# A nanobody against ribosomal protein bS18

Our target is the small ribosomal subunit protein bS18 from Alphaproteobacteria.

Target sequence: MRKNNLNAKTRSCPLEGVGADLINYKNIKLLEQFVSERGKILPSRITGVHAKKQRALKKEIKRARALALLPYEYI

Starting nanobody, numbered sequentially along the chain: QVQLQESGGGLVQAGGSLRLSCAASGRSISDYFMGWYRQAPGKERELVATIFVGGTTDYADSVRGRFTIARDNAKNTVYLQMNSLNPEDTAVYYCNAIRLDRREVGRYDYWGQGTQVTVSS

Predicted complex (target, then binder):
Amino acid sequence: MRKNNLNAKTRSCPLEGVGADLINYKNIKLLEQFVSERGKILPSRITGVHAKKQRALKKEIKRARALALLPYEYI
Amino acid sequence: QVQLQESGGGLVQAGGSLRLSCAASGRSISDYFMGWYRQAPGKERELVATIFVGGTTDYADSVRGRFTIARDNAKNTVYLQMNSLNPEDTAVYYCNAIRLDRREVGRYDYWGQGTQVTVSS
């Protein structure tokens, strides 16, 4: 029955196995899933994204904001 | 609450094909990161294929070109078409769904119970 301890406590990175080339400012539909409704970049402790990919997300989201492809944080 | 149910596993000869289905109930999967994972006996679970909210897909190198992940939001189902199977593909295959709650800033994970795929030589 509960050989699935794996299911109960495993949290996957939603970007696990994703090549760095997919984390880019042009892929808005991907990036926007890591931005809250108020425009804040979601923290890695919430999303489970690995540190290296989190840095790439931040970089590309900020680039997308500078190019007016994503909104800045809403206050 | 999302419930995931895998189906379509079975025994197949090397070189053969199978199509796995992951039927979701409770909520629409259109907002979810959907993926297929597999775990062979004595090995760690590994990602096989993923399909993102916007439709972008990605694959593990070991299955690229042979497996295809697809989403049918109208049927609330994700598929994994597996072609050119070899014995190394033998594993329990699990469907996974992740939703990031952008309003309340949260994360929810869901797993199916798995379906066995066995590839004989």

Every structure and every binding outcome here is a computed prediction, with nothing measured.

## CDR3 and its neighbours

Round 1 swaps R107→Y in the binder's CDR3, and the result ranks lower than the reference, our best design so far, which for now is the starting nanobody. R107 lies against the target's R11, I46 and T47 and hydrogen-bonds to the backbone of S12 and T47. With tyrosine, the complex cannot be placed reliably. Those hydrogen bonds may be worth more than the cost of sitting near R11's positive charge.

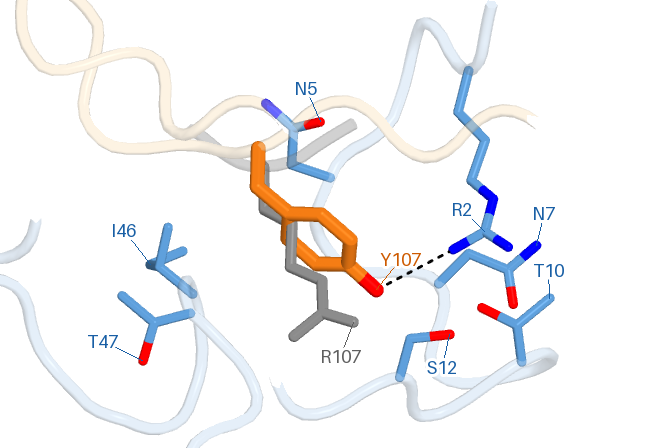
R107→Y near target S12, I46 and T47, with the old side chain gray, the new one orange and target residues blue. Only one of the repeated predictions is pictured each time, with dashes for its possible hydrogen bonds; the text follows the consensus of the predictions, so the two can differ.

Round 2 tries R102→F, also in CDR3, for a large predicted loss. This arginine hydrogen-bonds to the backbone of target E32 and V35 and rests against Q33 and S36, while its own backbone pairs with that of E37. The variant has no dependable binding arrangement. A phenyl ring donates no hydrogen bonds, which is a likely reason.

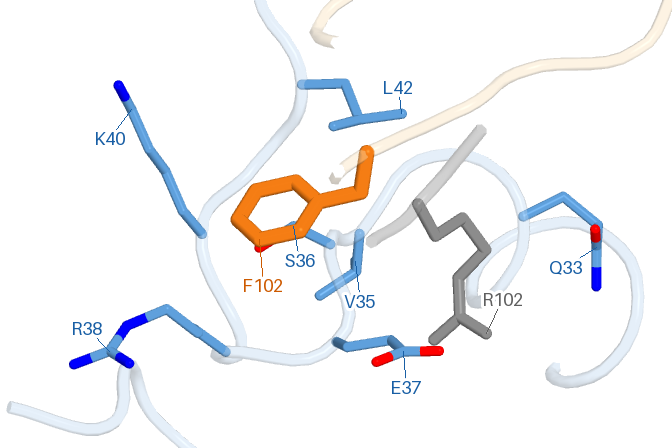
R102→F beside target Q33, V35, S36 and E37, with the variant laid onto the earlier design's pose.

Round 3 combines F52→H/L100→N/G106→A, and the predicted effect is strongly negative. In the reference, F52 in CDR2 contacts target V18 and L30. In CDR3, L100 nestles against the target's F34, L42 and T47, and G106 grazes I46. The variant's placement is uncertain. Making two hydrophobic side chains polar could be costly, but we cannot divide the blame among the three swaps.

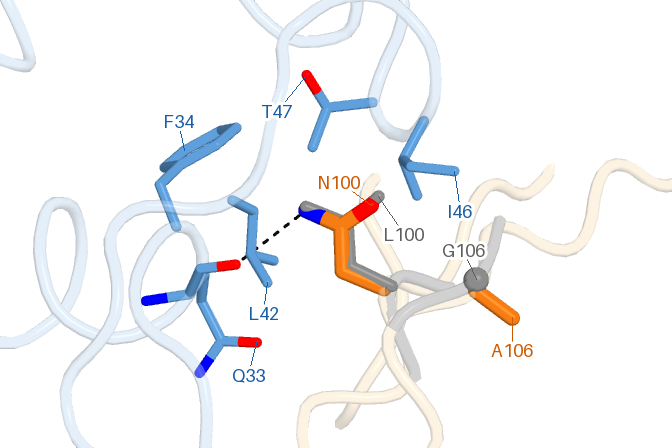
L100→N and G106→A near target F34, L42, I46 and T47.

With I98→S in round 4, the design ranks far lower. This CDR3 isoleucine sits against S12 and P14 in a target loop, and with serine no trustworthy complex emerges. A proline ring offers a nonpolar surface, and serine is probably too small and polar to cover it.

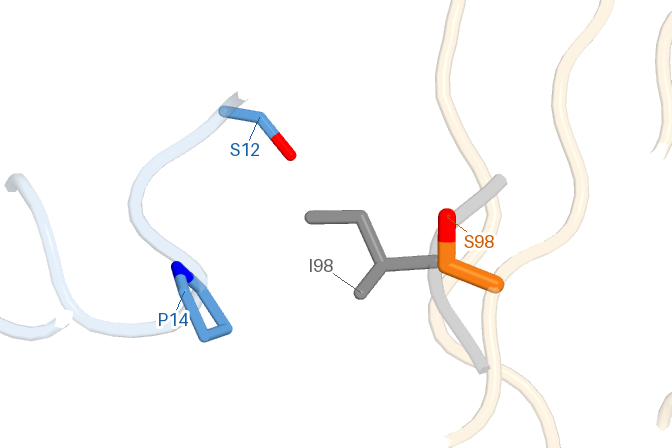
I98→S beside target S12 and P14.

Round 5 makes the swap R107→N, a predicted loss. Again the binder's position becomes uncertain. Asparagine can donate hydrogen bonds, but it is much shorter than arginine. Taken with the tyrosine result, this suggests that engaging the backbone of target S12 and T47 takes both reach and suitably placed donors.

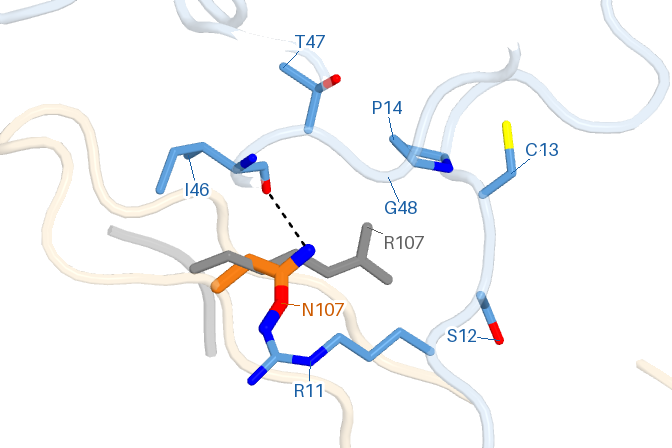
R107→N near target R11, S12, I46 and T47.

In round 6 we have G54→W/T56→H/R107→E, and the predicted loss is large. In the reference's CDR2, G54 skims target K29 and T56 contacts L22. The variant yields no reliable arrangement. Glutamate at 107 might seem a natural partner for the target's R11, yet it cannot donate arginine's hydrogen bonds. With two bulkier CDR2 residues arriving alongside it, the cause stays open.

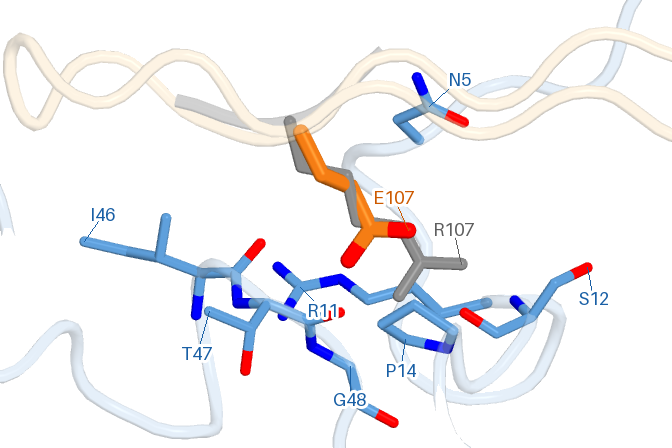
R107→E near target R11, S12, I46 and T47.

## Around the rim and across the CDRs

Round 7 tests G54→A alone in CDR2. It ranks higher and becomes the reference. Where glycine only brushes target K29, alanine brushes both N27 and K29, and elsewhere the binder's R107 loses contact with I46. These contacts hardly explain a gain. Alanine restricts the backbone more than glycine does, so it may steady the loop.

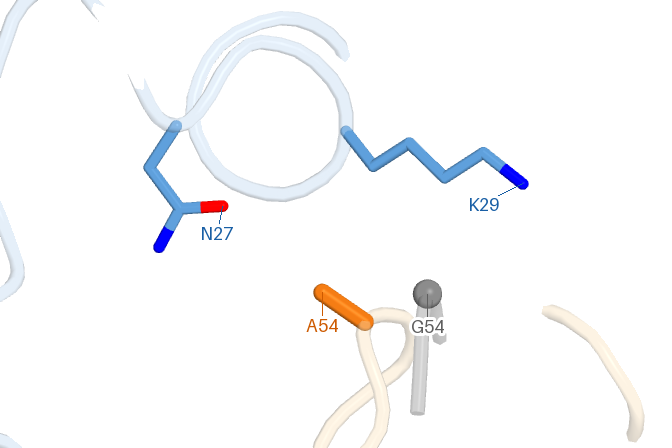
G54→A beside target N27 and K29.

For V105→H in CDR3, round 8, the predicted effect is negative. Valine lies against the target's L42 and I46, while histidine keeps L42 but trades I46 for S36. A compact, nonpolar side chain seems a better match for that aliphatic pair than a polar ring.

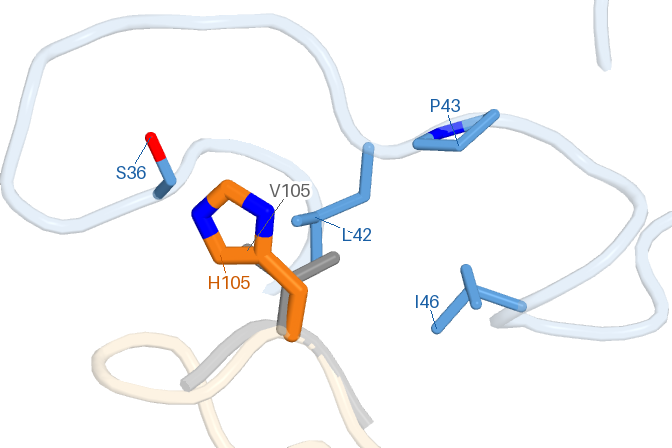
V105→H among target S36, L42, P43 and I46.

Round 9 takes us to CDR1 with F33→Y, which ranks lower. The binder's phenylalanine contacts target P14, Q33 and F34. Tyrosine holds on to P14 and F34 but lets go of Q33, and so does the binder's V53. The only addition is a hydroxyl, so this site may have little room for an extra polar group.

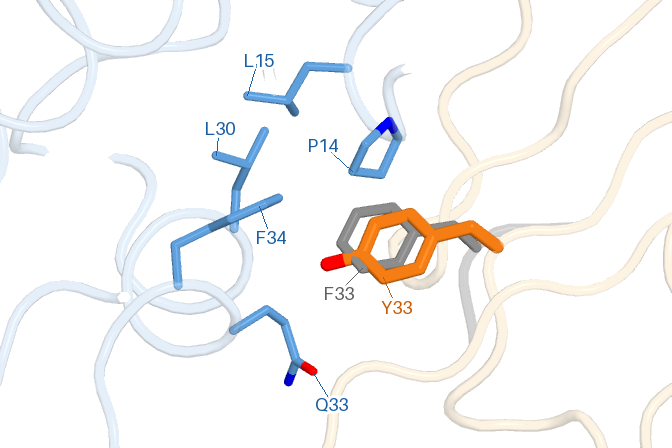
F33→Y among target P14, L30, Q33 and F34.

## Along CDR3

Round 10 brings L100→M and a predicted loss. Leucine's partners on the target are F34, L42 and T47. Methionine keeps T47 but meets P14 and Q33 in place of the other two, and the binder's R102 adds a contact with V35. Both side chains are hydrophobic, so shape is the likely difference, with branched leucine fitting better against F34 and L42.

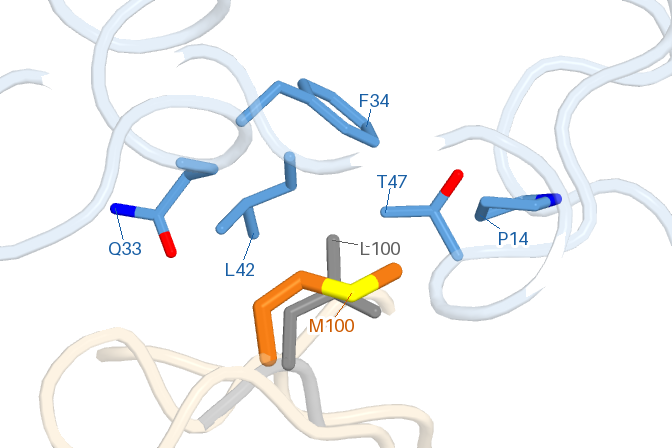
L100→M among target P14, Q33, F34, L42 and T47.

The swap in round 11 is I98→L, and the design ranks lower. In the current reference I98 contacts target P14, and leucine does too. But the binder shifts, its T56 leaving target L22 and its R107 leaving R11. Moving a single branch point may be enough to reseat the interface. Together with serine, this suggests that position 98 needs isoleucine's shape as well as its nonpolar character.

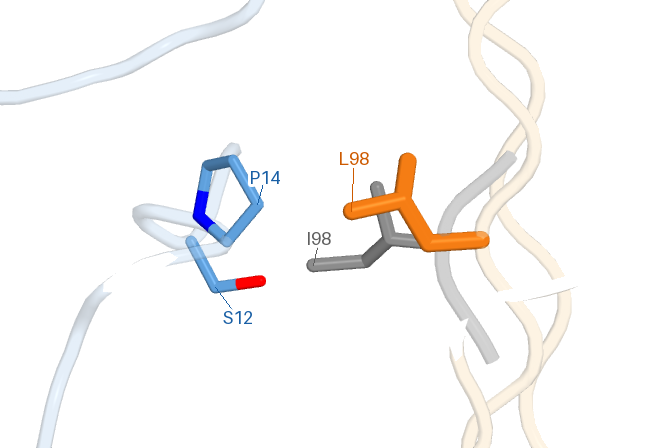
I98→L beside target S12 and P14.

Round 12 is R102→D, with a negative predicted effect. Of arginine's partners on the target, aspartate keeps only S36, and the hydrogen bonds to E32, V35 and E37 disappear. The binder moves: its L47 meets target G17, and its F52 and V53 make new interactions with Q33. Meanwhile its T56, D58 and R103 lose their contacts with L22, G17 and E37, respectively. Like phenylalanine, aspartate lacks side-chain donors, and its charge probably suits the target's acidic E32 and E37 poorly.

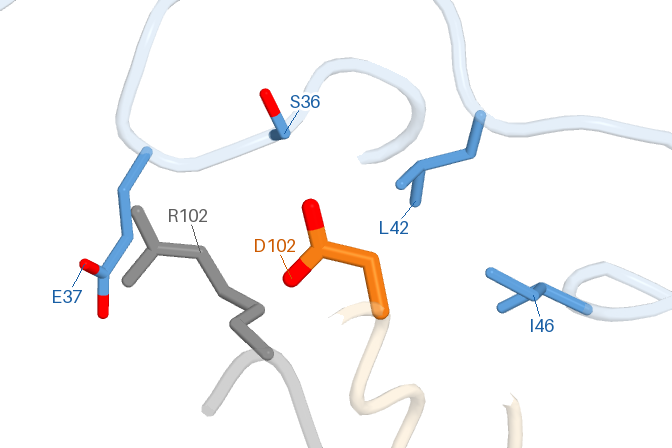
R102→D near target S36, E37, L42 and I46, with the old binder laid onto the new pose.

In round 13, G106→Y gives a predicted gain, and we carry it forward with A54. Glycine makes only glancing contact with target I46, and tyrosine is just as light against R2 and I46. The contacts leave the gain unexplained. As at position 54, replacing glycine may reduce the loop's flexibility.

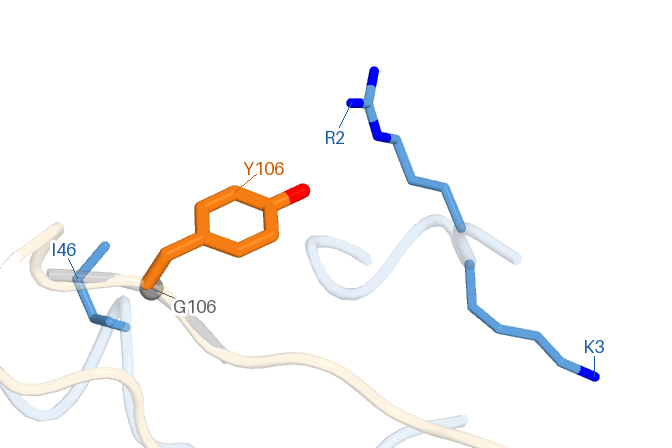
G106→Y near target R2, K3 and I46.

## CDR2 and CDR3 on the hydrophobic patches

Round 14 brings together F52→V/T56→I/Y106→D. The combination ranks higher, and all three swaps enter the reference. By this stage the binder's F52 has no consistent partner, whereas valine reaches target V18. Isoleucine at 56 keeps threonine's contact with L22 and adds V18. Aspartate at 106 only grazes I46, so that position can do without a ring, and the binder's L100 picks up L42 again. Better hydrophobic cover of V18 and L22 is a plausible explanation, though no single swap can take the credit.

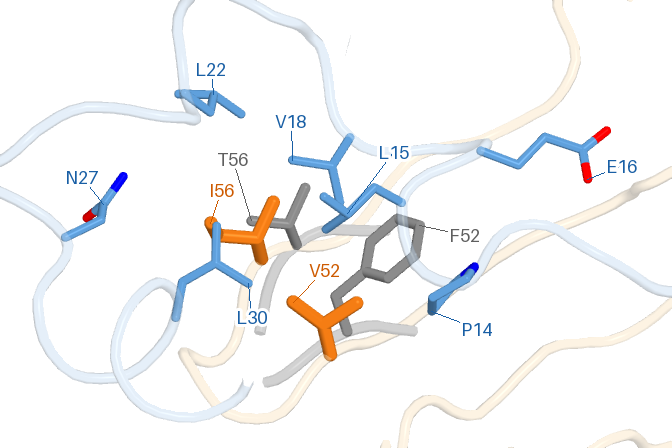
T56→I and F52→V near target V18, L22 and L30.

Round 15 changes I56→S in CDR2, and the predicted effect is negative. Isoleucine spans target V18 and L22, while serine merely skims L22. This supports the idea that the patch favors a sizeable nonpolar side chain, although it does not tell us how much isoleucine contributed to the previous round.

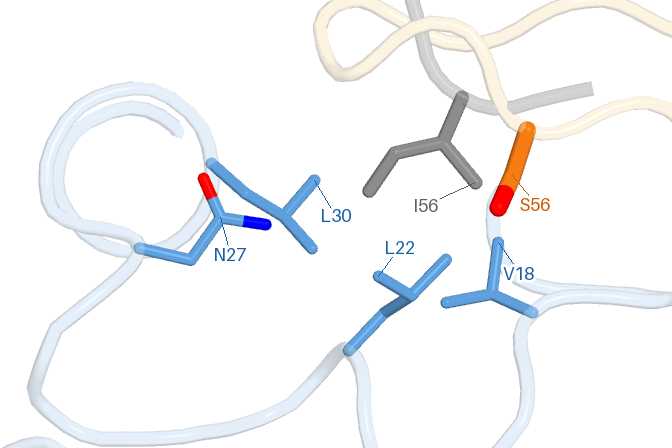
I56→S near target V18 and L22.

With L100→Y in CDR3, round 16, we get a large predicted loss. Tyrosine keeps leucine's contacts with target F34, L42 and T47, adds P14, and hydrogen-bonds to the T47 backbone. The binder also gains a contact from F33 to target L30 and a salt bridge from D109 to R11. However, its V52 comes away from V18, and its R107 no longer rests against T47. The larger ring may crowd the site and displace its neighbours. As with methionine, new contacts do not appear to make up for leucine's fit.

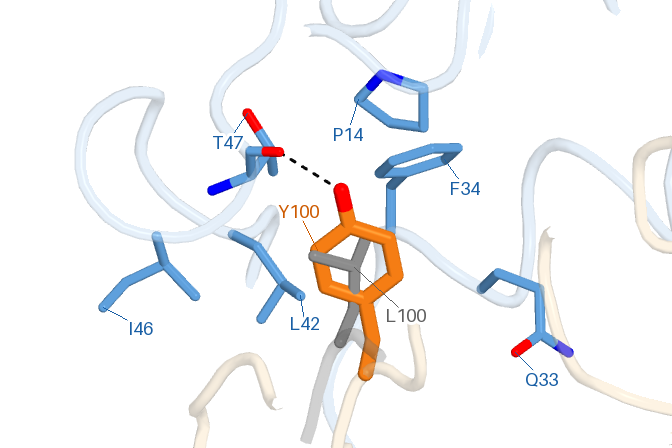
L100→Y among target P14, F34, L42 and T47.

Round 17 swaps Y108→T in CDR3, and the variant ranks lower. Neither side chain has a persistent contact with the target. Elsewhere, the binder's D31 gains a backbone hydrogen bond to target Q33, but its V52, I56 and L100 lose V18, L22 and L42, respectively. The effect looks indirect: tyrosine may support the CDR3 conformation that lets the rest of the binder sit properly.

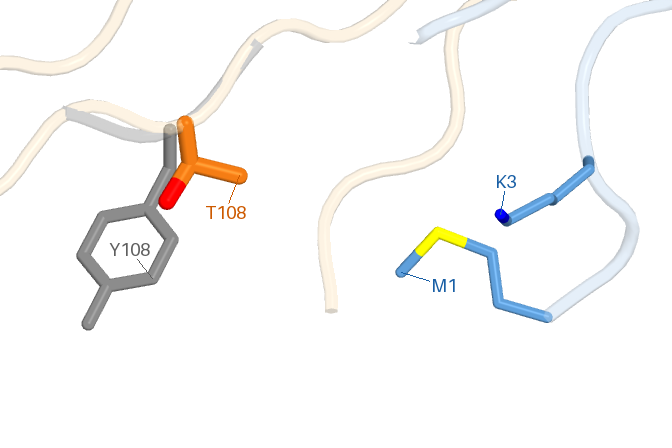
Y108→T near target M1 and K3.

## The whole interface

The best design overall is the one from round 14. Relative to the start it carries F52→V/G54→A/T56→I/G106→D. It ranks far higher than the starting nanobody, and its interface is predicted with confidence.

Final sequence: QVQLQESGGGLVQAGGSLRLSCAASGRSISDYFMGWYRQAPGKERELVATIVVAGITDYADSVRGRFTIARDNAKNTVYLQMNSLNPEDTAVYYCNAIRLDRREVDRYDYWGQGTQVTVSS

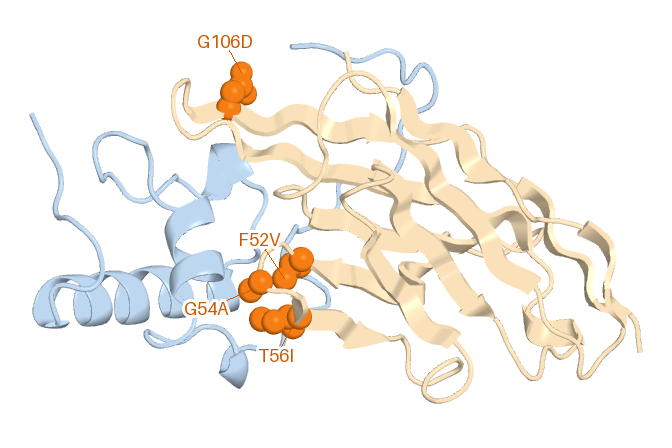
The final complex, with the target pale blue, the binder pale orange and the side chains that differ from the start as orange spheres.

So what does this target want from a binder? The predictions favor a hydrophobic centre of closely fitted shapes: binder F33 against target P14, Q33 and F34, I98 against P14, L100 against F34, L42 and T47, and V105 against L42 and I46. Even conservative swaps rank lower at 33, 98 and 100.

Around that centre, they favor long hydrogen-bond donors aimed at the target's backbone. Binder R102 serves E32 and V35, and R107 serves S12 and T47 despite the like charge of R11. In CDR2 they favor aliphatic cover for target V18 and L22, supplied by V52 and I56, with the support clearer for position 56. At the lightly contacting positions, alanine at 54 and tyrosine at 106 each rank above glycine, and aspartate at 106 is compatible with the best design.

The predictions argue against replacing either of those arginines, putting polar side chains on the hydrophobic patches, or enlarging L100 for the sake of extra contacts. They also favor keeping the binder's Y108, which appears to matter even without a steady hold on the target.